The target is a YbaK/aminoacyl-tRNA synthetase-associated domain-containing protein.

Target sequence: MPGNGTYERLISLLDSTATAYELIDHEPEGTTETVSALRGHPVSEAAKCLVLMVKIDRRVTRHVLAVVPGDRRVDLDAIRTLFAARYVGFCDAATAERLARAVPGTVLPFSFDPALELVADPDVVARPCLYFNAARLDRSLAMSGADYARLAEPRVERIAGPRSD

Starting minibinder sequence: MDKEILDRIMSIRADYRQEAGSKAEFEQRMADAFNSFSSKEQKELMIEVLDMLKDDKELVKVLIKLYLSQ

Computed backbone of the complex, before any changes:
Amino acid sequence: MPGNGTYERLISLLDSTATAYELIDHEPEGTTETVSALRGHPVSEAAKCLVLMVKIDRRVTRHVLAVVPGDRRVDLDAIRTLFAARYVGFCDAATAERLARAVPGTVLPFSFDPALELVADPDVVARPCLYFNAARLDRSLAMSGADYARLAEPRVERIAGPRSD
Amino acid sequence: MDKEILDRIMSIRADYRQEAGSKAEFEQRMADAFNSFSSKEQKELMIEVLDMLKDDKELVKVLIKLYLSQ
């Protein structure tokens, strides 16, 4: 399959900063719960990434990459309040893929597009070890939450909600 | 329009996007919610969705199909 360069961009960033990371090869999987089992860690140690459509008003839309622990939902009302927005929802898959430069299930907790604003929950950056698909369905990456925060420079806000029943 | 109506639709949407639920369950929950609204509420919901949320094309398509099946 043709590459989009996002994986290579991530690896180049980590290598050029001498950041410790591990690569994990697995069968193709993009759902947080299933891929966590394949990688051998609790779902809570996964970085779950969602591209959100944040409607400030009729004319102004912002796009947010929200990162929460894998066992938590994004609290959409917290996002709405944070951005003083009228609505928070989801854009179509094509828009999300373009902004994140990744297909569903492979969205990184990093934004390389200034039009995609990065927000991470404190519980993500606090993880000693954080796992996520590395812009590929068949390869994942582990790194510390502290290194993640230093390199990705997310806005850190309490955006994870309770686990949904 | 009562904001509770749109909030209910958006909650069902968010549950599907954030939970490991089937597409069939999402569509059934959406149909149940939409069909419980009066005709006036359905029209007002469609106007608001098309005005503010038109870029969520999956949501728009599901609701248009339900509206046209009335």

All structures and binding outcomes here are computed predictions, and none has been checked by experiment.

## E19D

Is the E19D variant predicted to bind more tightly or more loosely than the starting design? More tightly. In the loop after the binder's first helix, Glu19 forms a salt bridge with target Arg73, and Asp19 keeps it. Aspartate is one methylene shorter, so it may make the same pairing with less flexibility to lose. This variant becomes the parent sequence, on which further mutations are made.

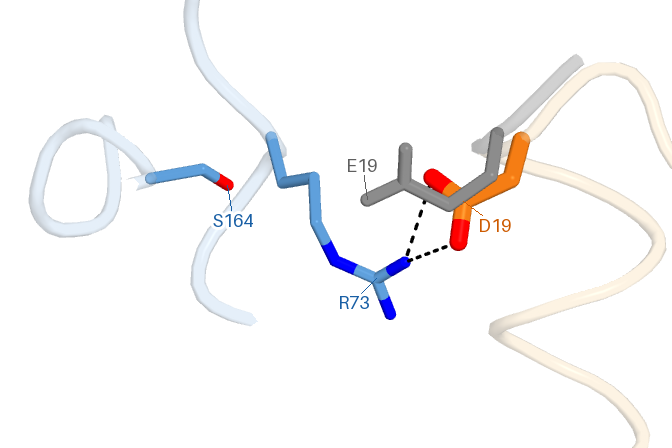
E19D, with the old side chain in gray, the new one in orange, and target Arg73 and Ser164 in blue. Here and below, any dashes link polar atoms that lie close in one sampled model; the discussion ignores those that don't recur across predictions.

## L6M

Does L6M improve predicted binding? Yes, it does. Binder Leu6, in the first helix, rests against target Tyr87, and so does Met6. The partner is unchanged, but a flexible, unbranched side chain with a polarizable sulfur may fit the aromatic ring better. Met6 joins the parent sequence.

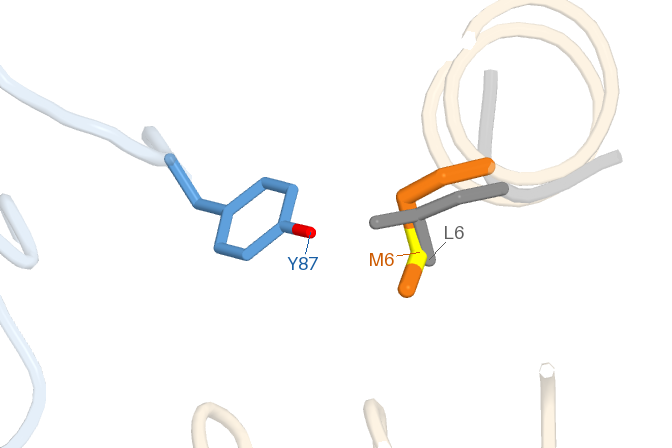
L6M beside target Tyr87.

## M52F

Should M52F go into affinity maturation? No; it is predicted to weaken binding. From the binder's third helix, Met52 lies against target Asp57, Arg58, Arg86 and Tyr87. The more rigid Phe52 touches the same residues, so the contacts alone do not explain the loss. The parent sequence keeps Met52.

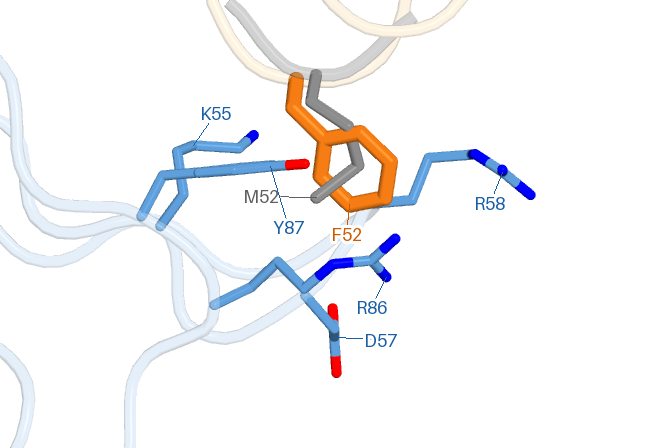
M52F among target Lys55, Asp57, Arg58, Arg86 and Tyr87.

## M52W and L53I

Do M52W and L53I together tighten or loosen modelled binding? They loosen it greatly. In the parent sequence, Met52 and the adjoining loop residue Leu53 both touch target Tyr87, whereas the variant cannot be placed reliably on the target. The bulky tryptophan or the β-branched isoleucine could disturb that fit, and neither is kept.

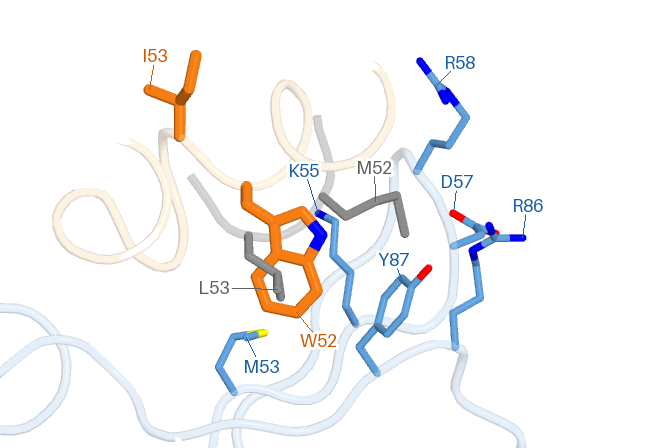
M52W and L53I near target Met53, Lys55, Asp57, Arg58, Arg86 and Tyr87.

## Q18N and K57D

Does pairing Q18N with K57D help? No, predicted binding is far worse, and the binder's position becomes uncertain. Binder Gln18, in the first helix, nestles against target Leu50, Arg73 and Val74 and hydrogen-bonds to the Val74 backbone. Binder Lys57, in the fourth helix, forms a salt bridge with target Asp92. Asparagine may fall short of that backbone, while aspartate would put an acid opposite an acid. Both mutations are dropped.

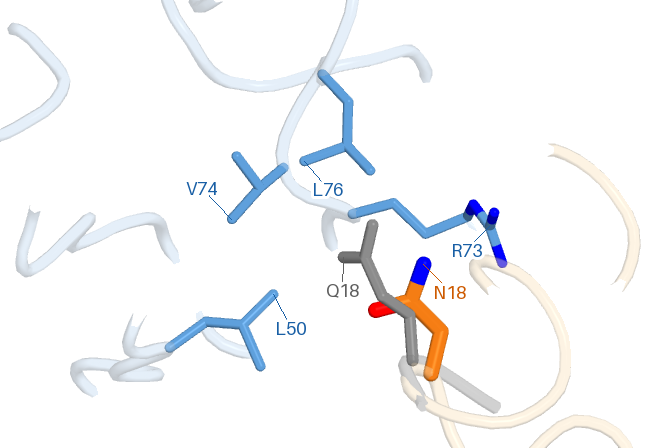
Q18N, overlaid on the parent's pose, with target Leu50, Arg73, Val74 and Leu76.

## M10Y and D51W

Are M10Y and D51W worth carrying forward? No; they sharply undermine predicted binding and leave no dependable bound arrangement. Binder Met10, in the first helix, only grazes target Val88 and Gly89, while Asp51, in the binder's third helix, pairs with target Arg58. Tryptophan cannot form that salt bridge, and either new ring may be hard to accommodate, but their effects cannot be separated.

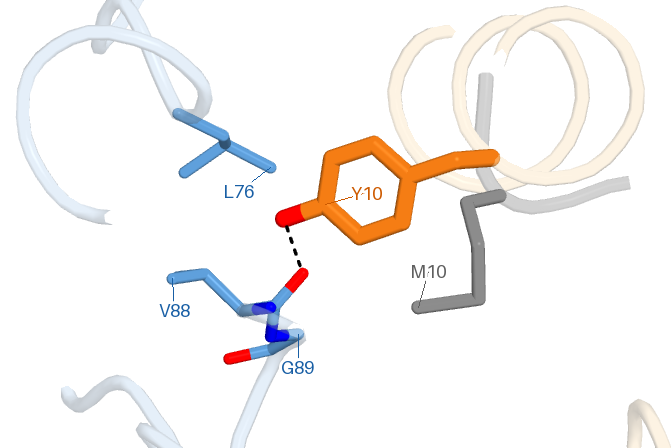
M10Y near target Leu76, Val88 and Gly89.

## E48D

Is the E48D variant expected to hold the target more or less tightly than the parent sequence does? Much less tightly. Glu48, in the binder's third helix, forms a salt bridge with target Arg86 and both touches and hydrogen-bonds to target Tyr87. Asp48 merely brushes Tyr87. The charge is the same, so reach seems to be the issue: the shortening that suits position 19 is costly here. Glu48 stays.

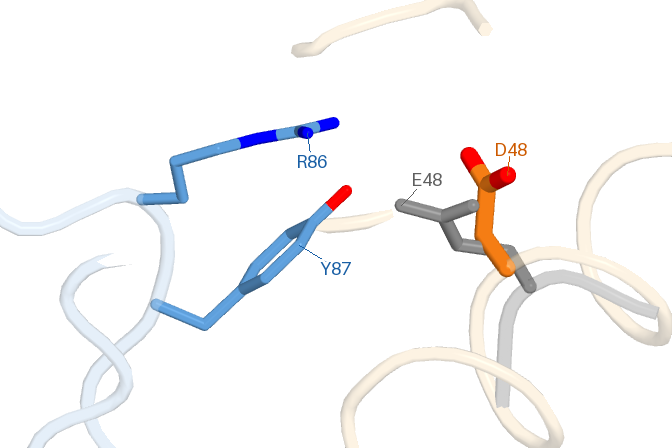
E48D beside target Arg86 and Tyr87.

## D56L

Does D56L raise predicted affinity? No, it lowers it steeply. The binder's loop residue Asp56 lies against target Phe90, which might seem a natural partner for leucine, yet the variant has no well-defined placement. That contact does not explain the result, though aspartate may help shape the loop, as it often does in turns. The mutation is set aside.

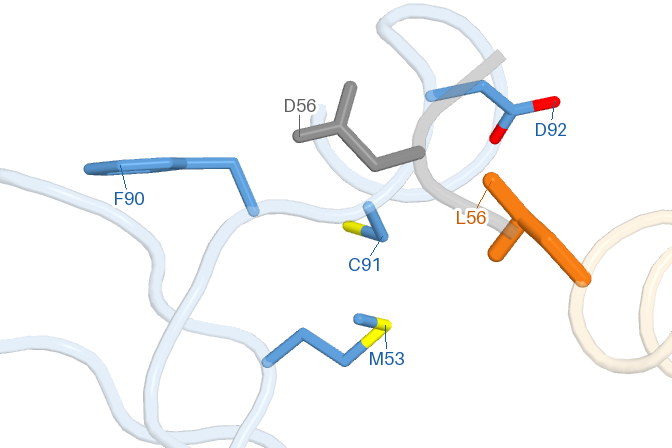
D56L, overlaid on the parent's pose, with target Met53, Phe90, Cys91 and Asp92.

## E48W

Should E48W join the parent sequence? No; modelled binding is far weaker. Binder Trp48 still touches target Tyr87 but loses the hydrogen bond to it and the salt bridge to target Arg86. Binder Met10 gains contact with Tyr87, while binder Met6 and Met52 lose theirs, and Met52 also leaves target Asp57. Together with E48D, this suggests that position 48 needs both glutamate's length and its carboxylate.

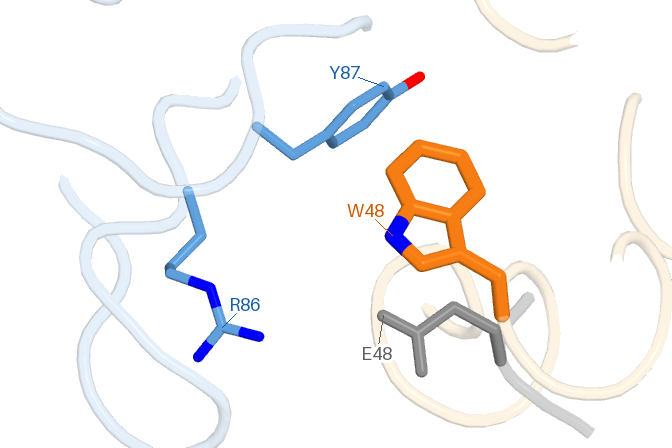
E48W beside target Arg86 and Tyr87.

## M6W and Q18E

With M6W and Q18E, is computed binding tighter or looser? Far looser, with no trustworthy model of the complex. Tryptophan may be too large where binder Met6 meets target Tyr87. Glutamate matches binder Gln18 in size, but it lacks the amide donor that can bond to the backbone of target Val74, and it would bring a charge beside target Leu50. Either mutation could be responsible, and the parent sequence stands.

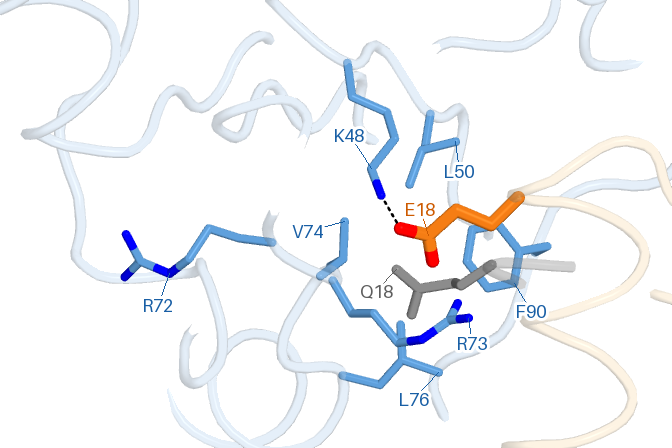
Q18E among target residues including Lys48, Leu50, Arg73 and Val74.

## Q18M and E48F

Do Q18M and E48F improve the design? No, predicted binding drops a long way, and how the variant docks is unclear. Both swap polar groups for hydrophobic ones, giving up side-chain hydrogen bonding to target Val74 and Tyr87 and the salt bridge to target Arg86. Added nonpolar surface apparently cannot replace this set of interactions, so the pair is discarded.

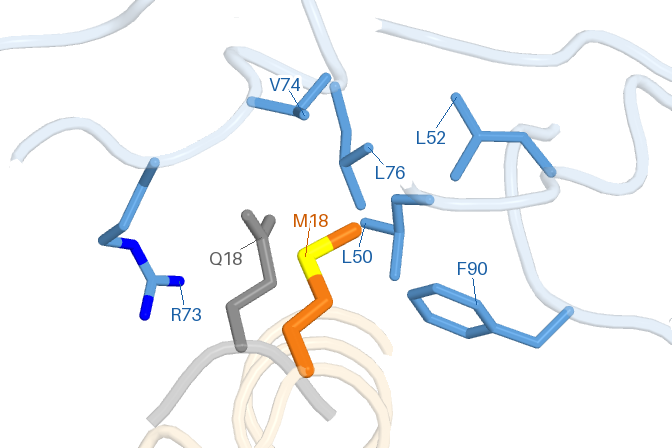
Q18M, overlaid on the parent's pose, with target residues including Leu50, Arg73 and Val74.

## M10I and M52Y

Should M10I and M52Y go into affinity maturation? Yes; together they boost predicted binding and enter the parent sequence. Where binder Met10 only skims target Val88 and Gly89, Ile10 settles against target Tyr87. Binder Tyr52 retains the contacts with target Asp57, Arg58, Arg86 and Tyr87, and its hydroxyl may suit these polar surroundings better than phenylalanine's bare ring.

Elsewhere, binder Ala14 reaches target Leu76, binder Leu53 leaves Tyr87, and binder Lys54 no longer sits near the like-charged target Lys55. Neither mutation can take the credit alone.

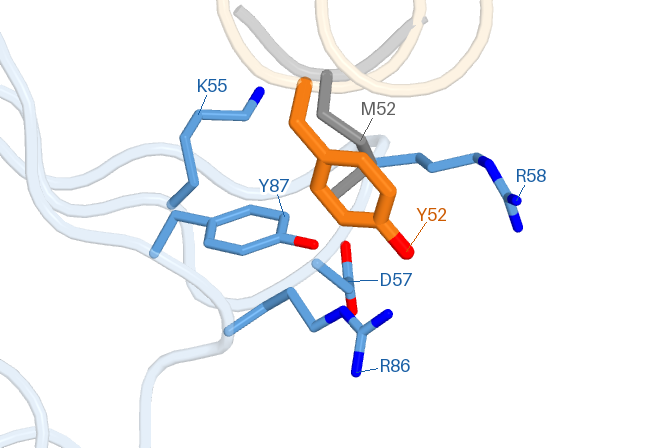
M52Y among target Lys55, Asp57, Arg58, Arg86 and Tyr87.

## D15L and D56M

Do D15L and D56M strengthen or weaken expected binding? They weaken it severely, leaving the binding mode unresolved. Leucine removes the charge that pairs Asp15, in the binder's first helix, with target Arg73. Methionine replaces binder Asp56 beside target Phe90. Since a hydrophobic residue at position 56 is already damaging in D56L, the lost salt bridge need not be the cause. Both aspartates remain.

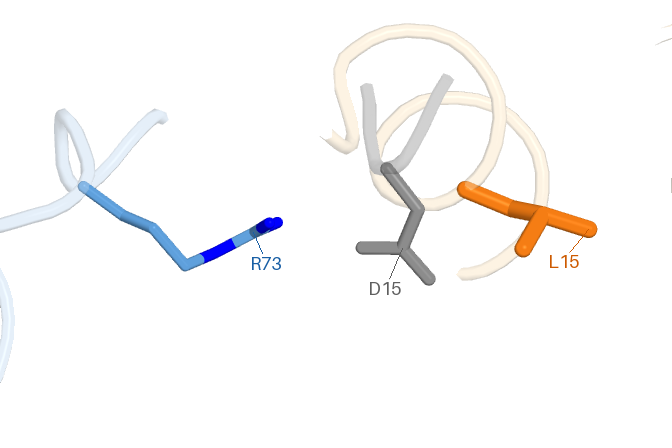
D15L, overlaid on the parent's pose, with target Arg73.

## D55E

Does D55E improve modelled binding? No, it stays about the same. The binder's loop residue Asp55 makes a backbone-to-backbone hydrogen bond with target Asp92. Glu55 preserves it, touches target Met53 and Cys91, and adds a salt bridge to target Lys55. However, binder Lys54 comes close to that lysine again, and the repulsion may offset the gains. The parent sequence retains Asp55.

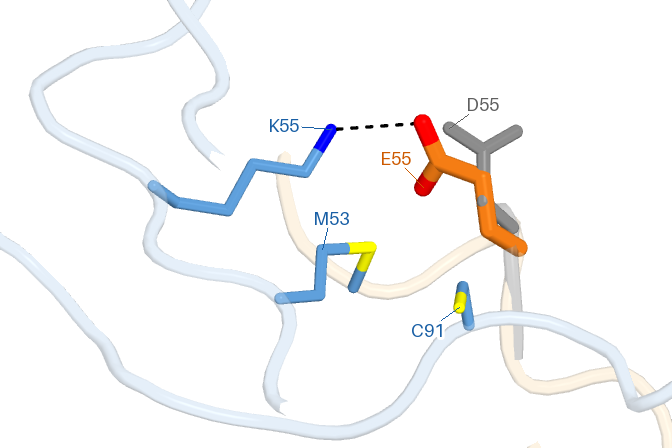
D55E near target Met53, Lys55 and Cys91.

## Y52E

Is Y52E a mutation to keep? No; it is predicted to reduce affinity. Binder Glu52 forms salt bridges with target Lys55, Arg58 and Arg86, but gives up tyrosine's packing against target Asp57 and Arg86. Among other shifts, binder Glu48 gains a salt bridge to Arg58 and binder Ala14 loses target Leu76. The new charge pairs may not repay the lost packing and the cost of stripping water from a carboxylate.

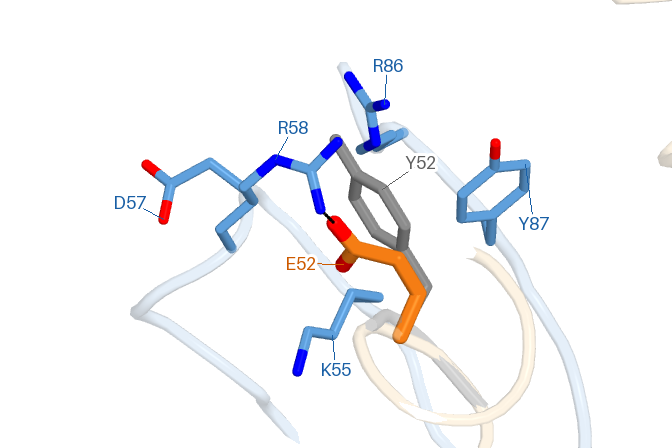
Y52E among target Lys55, Asp57, Arg58, Arg86 and Tyr87.

## D55W and K57H

Is the variant with D55W and K57H predicted to bind more tightly or more loosely? Much more loosely, and without a reliable orientation. Both binder positions engage target Asp92, Asp55 through its backbone and Lys57 through packing and a salt bridge. Histidine is shorter than lysine and mostly neutral, and tryptophan could distort the loop, so either might undo this attachment. Neither is adopted.

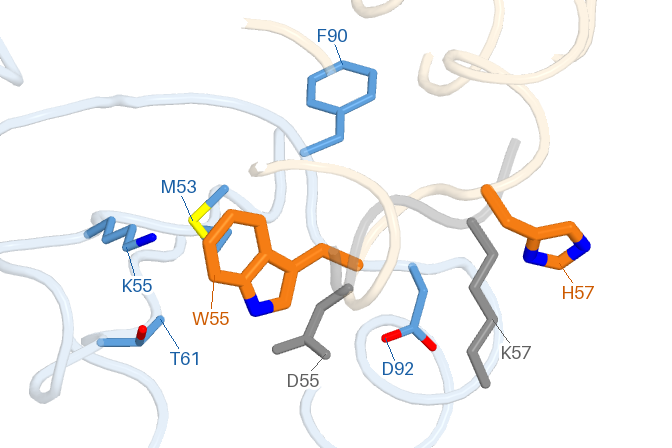
D55W and K57H near target Met53, Lys55, Thr61, Phe90 and Asp92.

## R17L

Does R17L make for a better design? No, computed binding is much worse. In the binder's first helix, Leu17 touches target Phe90 just as Arg17 does, but binder Arg13 loses Phe90 and binder Ala14 loses target Leu76. Leucine's shape may alter how this stretch of helix sits on the target. The parent sequence is unchanged.

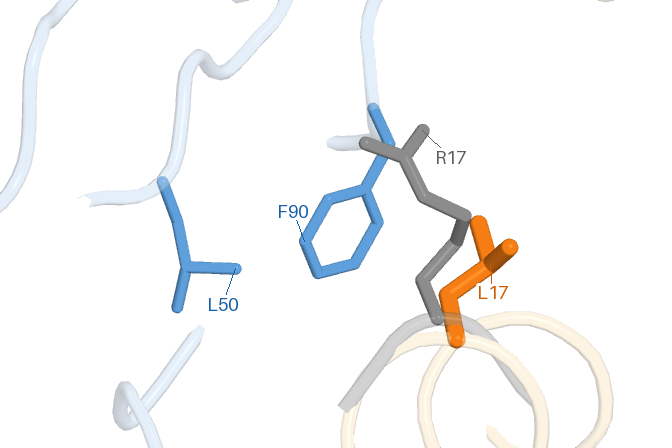
R17L beside target Leu50 and Phe90.

## K3R and R17V

Should K3R and R17V be carried forward? Yes; the pair improves predicted binding. Lys3, in the binder's first helix, has no lasting target contact, whereas Arg3 leans on target Tyr87 and hydrogen-bonds to the backbone of target Arg86. That may outweigh its closeness to the positive charges of target Arg80 and Arg86.

Binder Val17 maintains contact with target Phe90 and, unlike with Leu17, so does binder Arg13, although binder Ala14 again loses target Leu76. Arginine is therefore dispensable at position 17 in this setting, but whether valine itself helps is unknown.

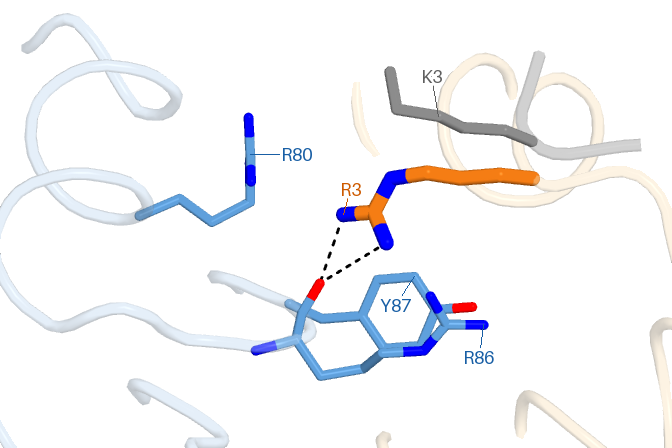
K3R near target Arg80, Arg86 and Tyr87.

## What the predictions favor

The best design carries K3R, L6M, M10I, R17V, E19D and M52Y. It is predicted to bind far better than the starting design, and its interface is modelled with confidence.

Final sequence: MDREIMDRIISIRADYVQDAGSKAEFEQRMADAFNSFSSKEQKELMIEVLDYLKDDKELVKVLIKLYLSQ

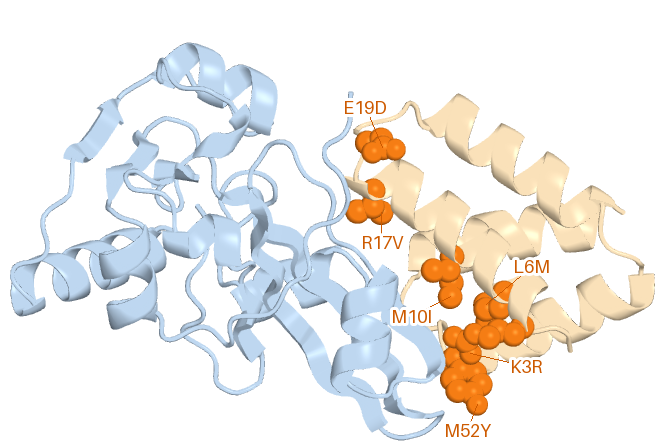
The whole final complex, with the target in pale blue, the binder in pale orange, and side chains that differ from the start as orange spheres.

The predictions favor a binder that packs around two aromatic residues of the target. Tyr87 is met by binder Arg3, Met6, Ile10, Glu48 and Tyr52, and Phe90 by binder Arg13, Ala14, Val17 and Asp56. Side-chain identity appears to matter beyond hydrophobicity: leucine at 17 and phenylalanine or glutamate at 52 are disfavored, while valine and tyrosine are supported there only as parts of paired mutations.

Around this packing, the models favor polar side chains of suitable length. Binder Glu48 reaches target Arg86 and Tyr87, the amide of binder Gln18 sits by the backbone of target Val74, and binder Asp15 and Asp19 pair with target Arg73. Binder Asp51 complements target Arg58, while binder Lys57 and the backbone of Asp55 hold target Asp92.

The clearest things to avoid are a shorter acid or a bulky aromatic at binder position 48, and leucine at 17 or 56. Replacing Asp15, Gln18, Asp51 or Lys57 also looks risky, though that evidence comes only from double mutations. Extra salt bridges at 52 or 55 bring no predicted gain, so the favored approach is to preserve the existing polar pairings and refine the fit around them.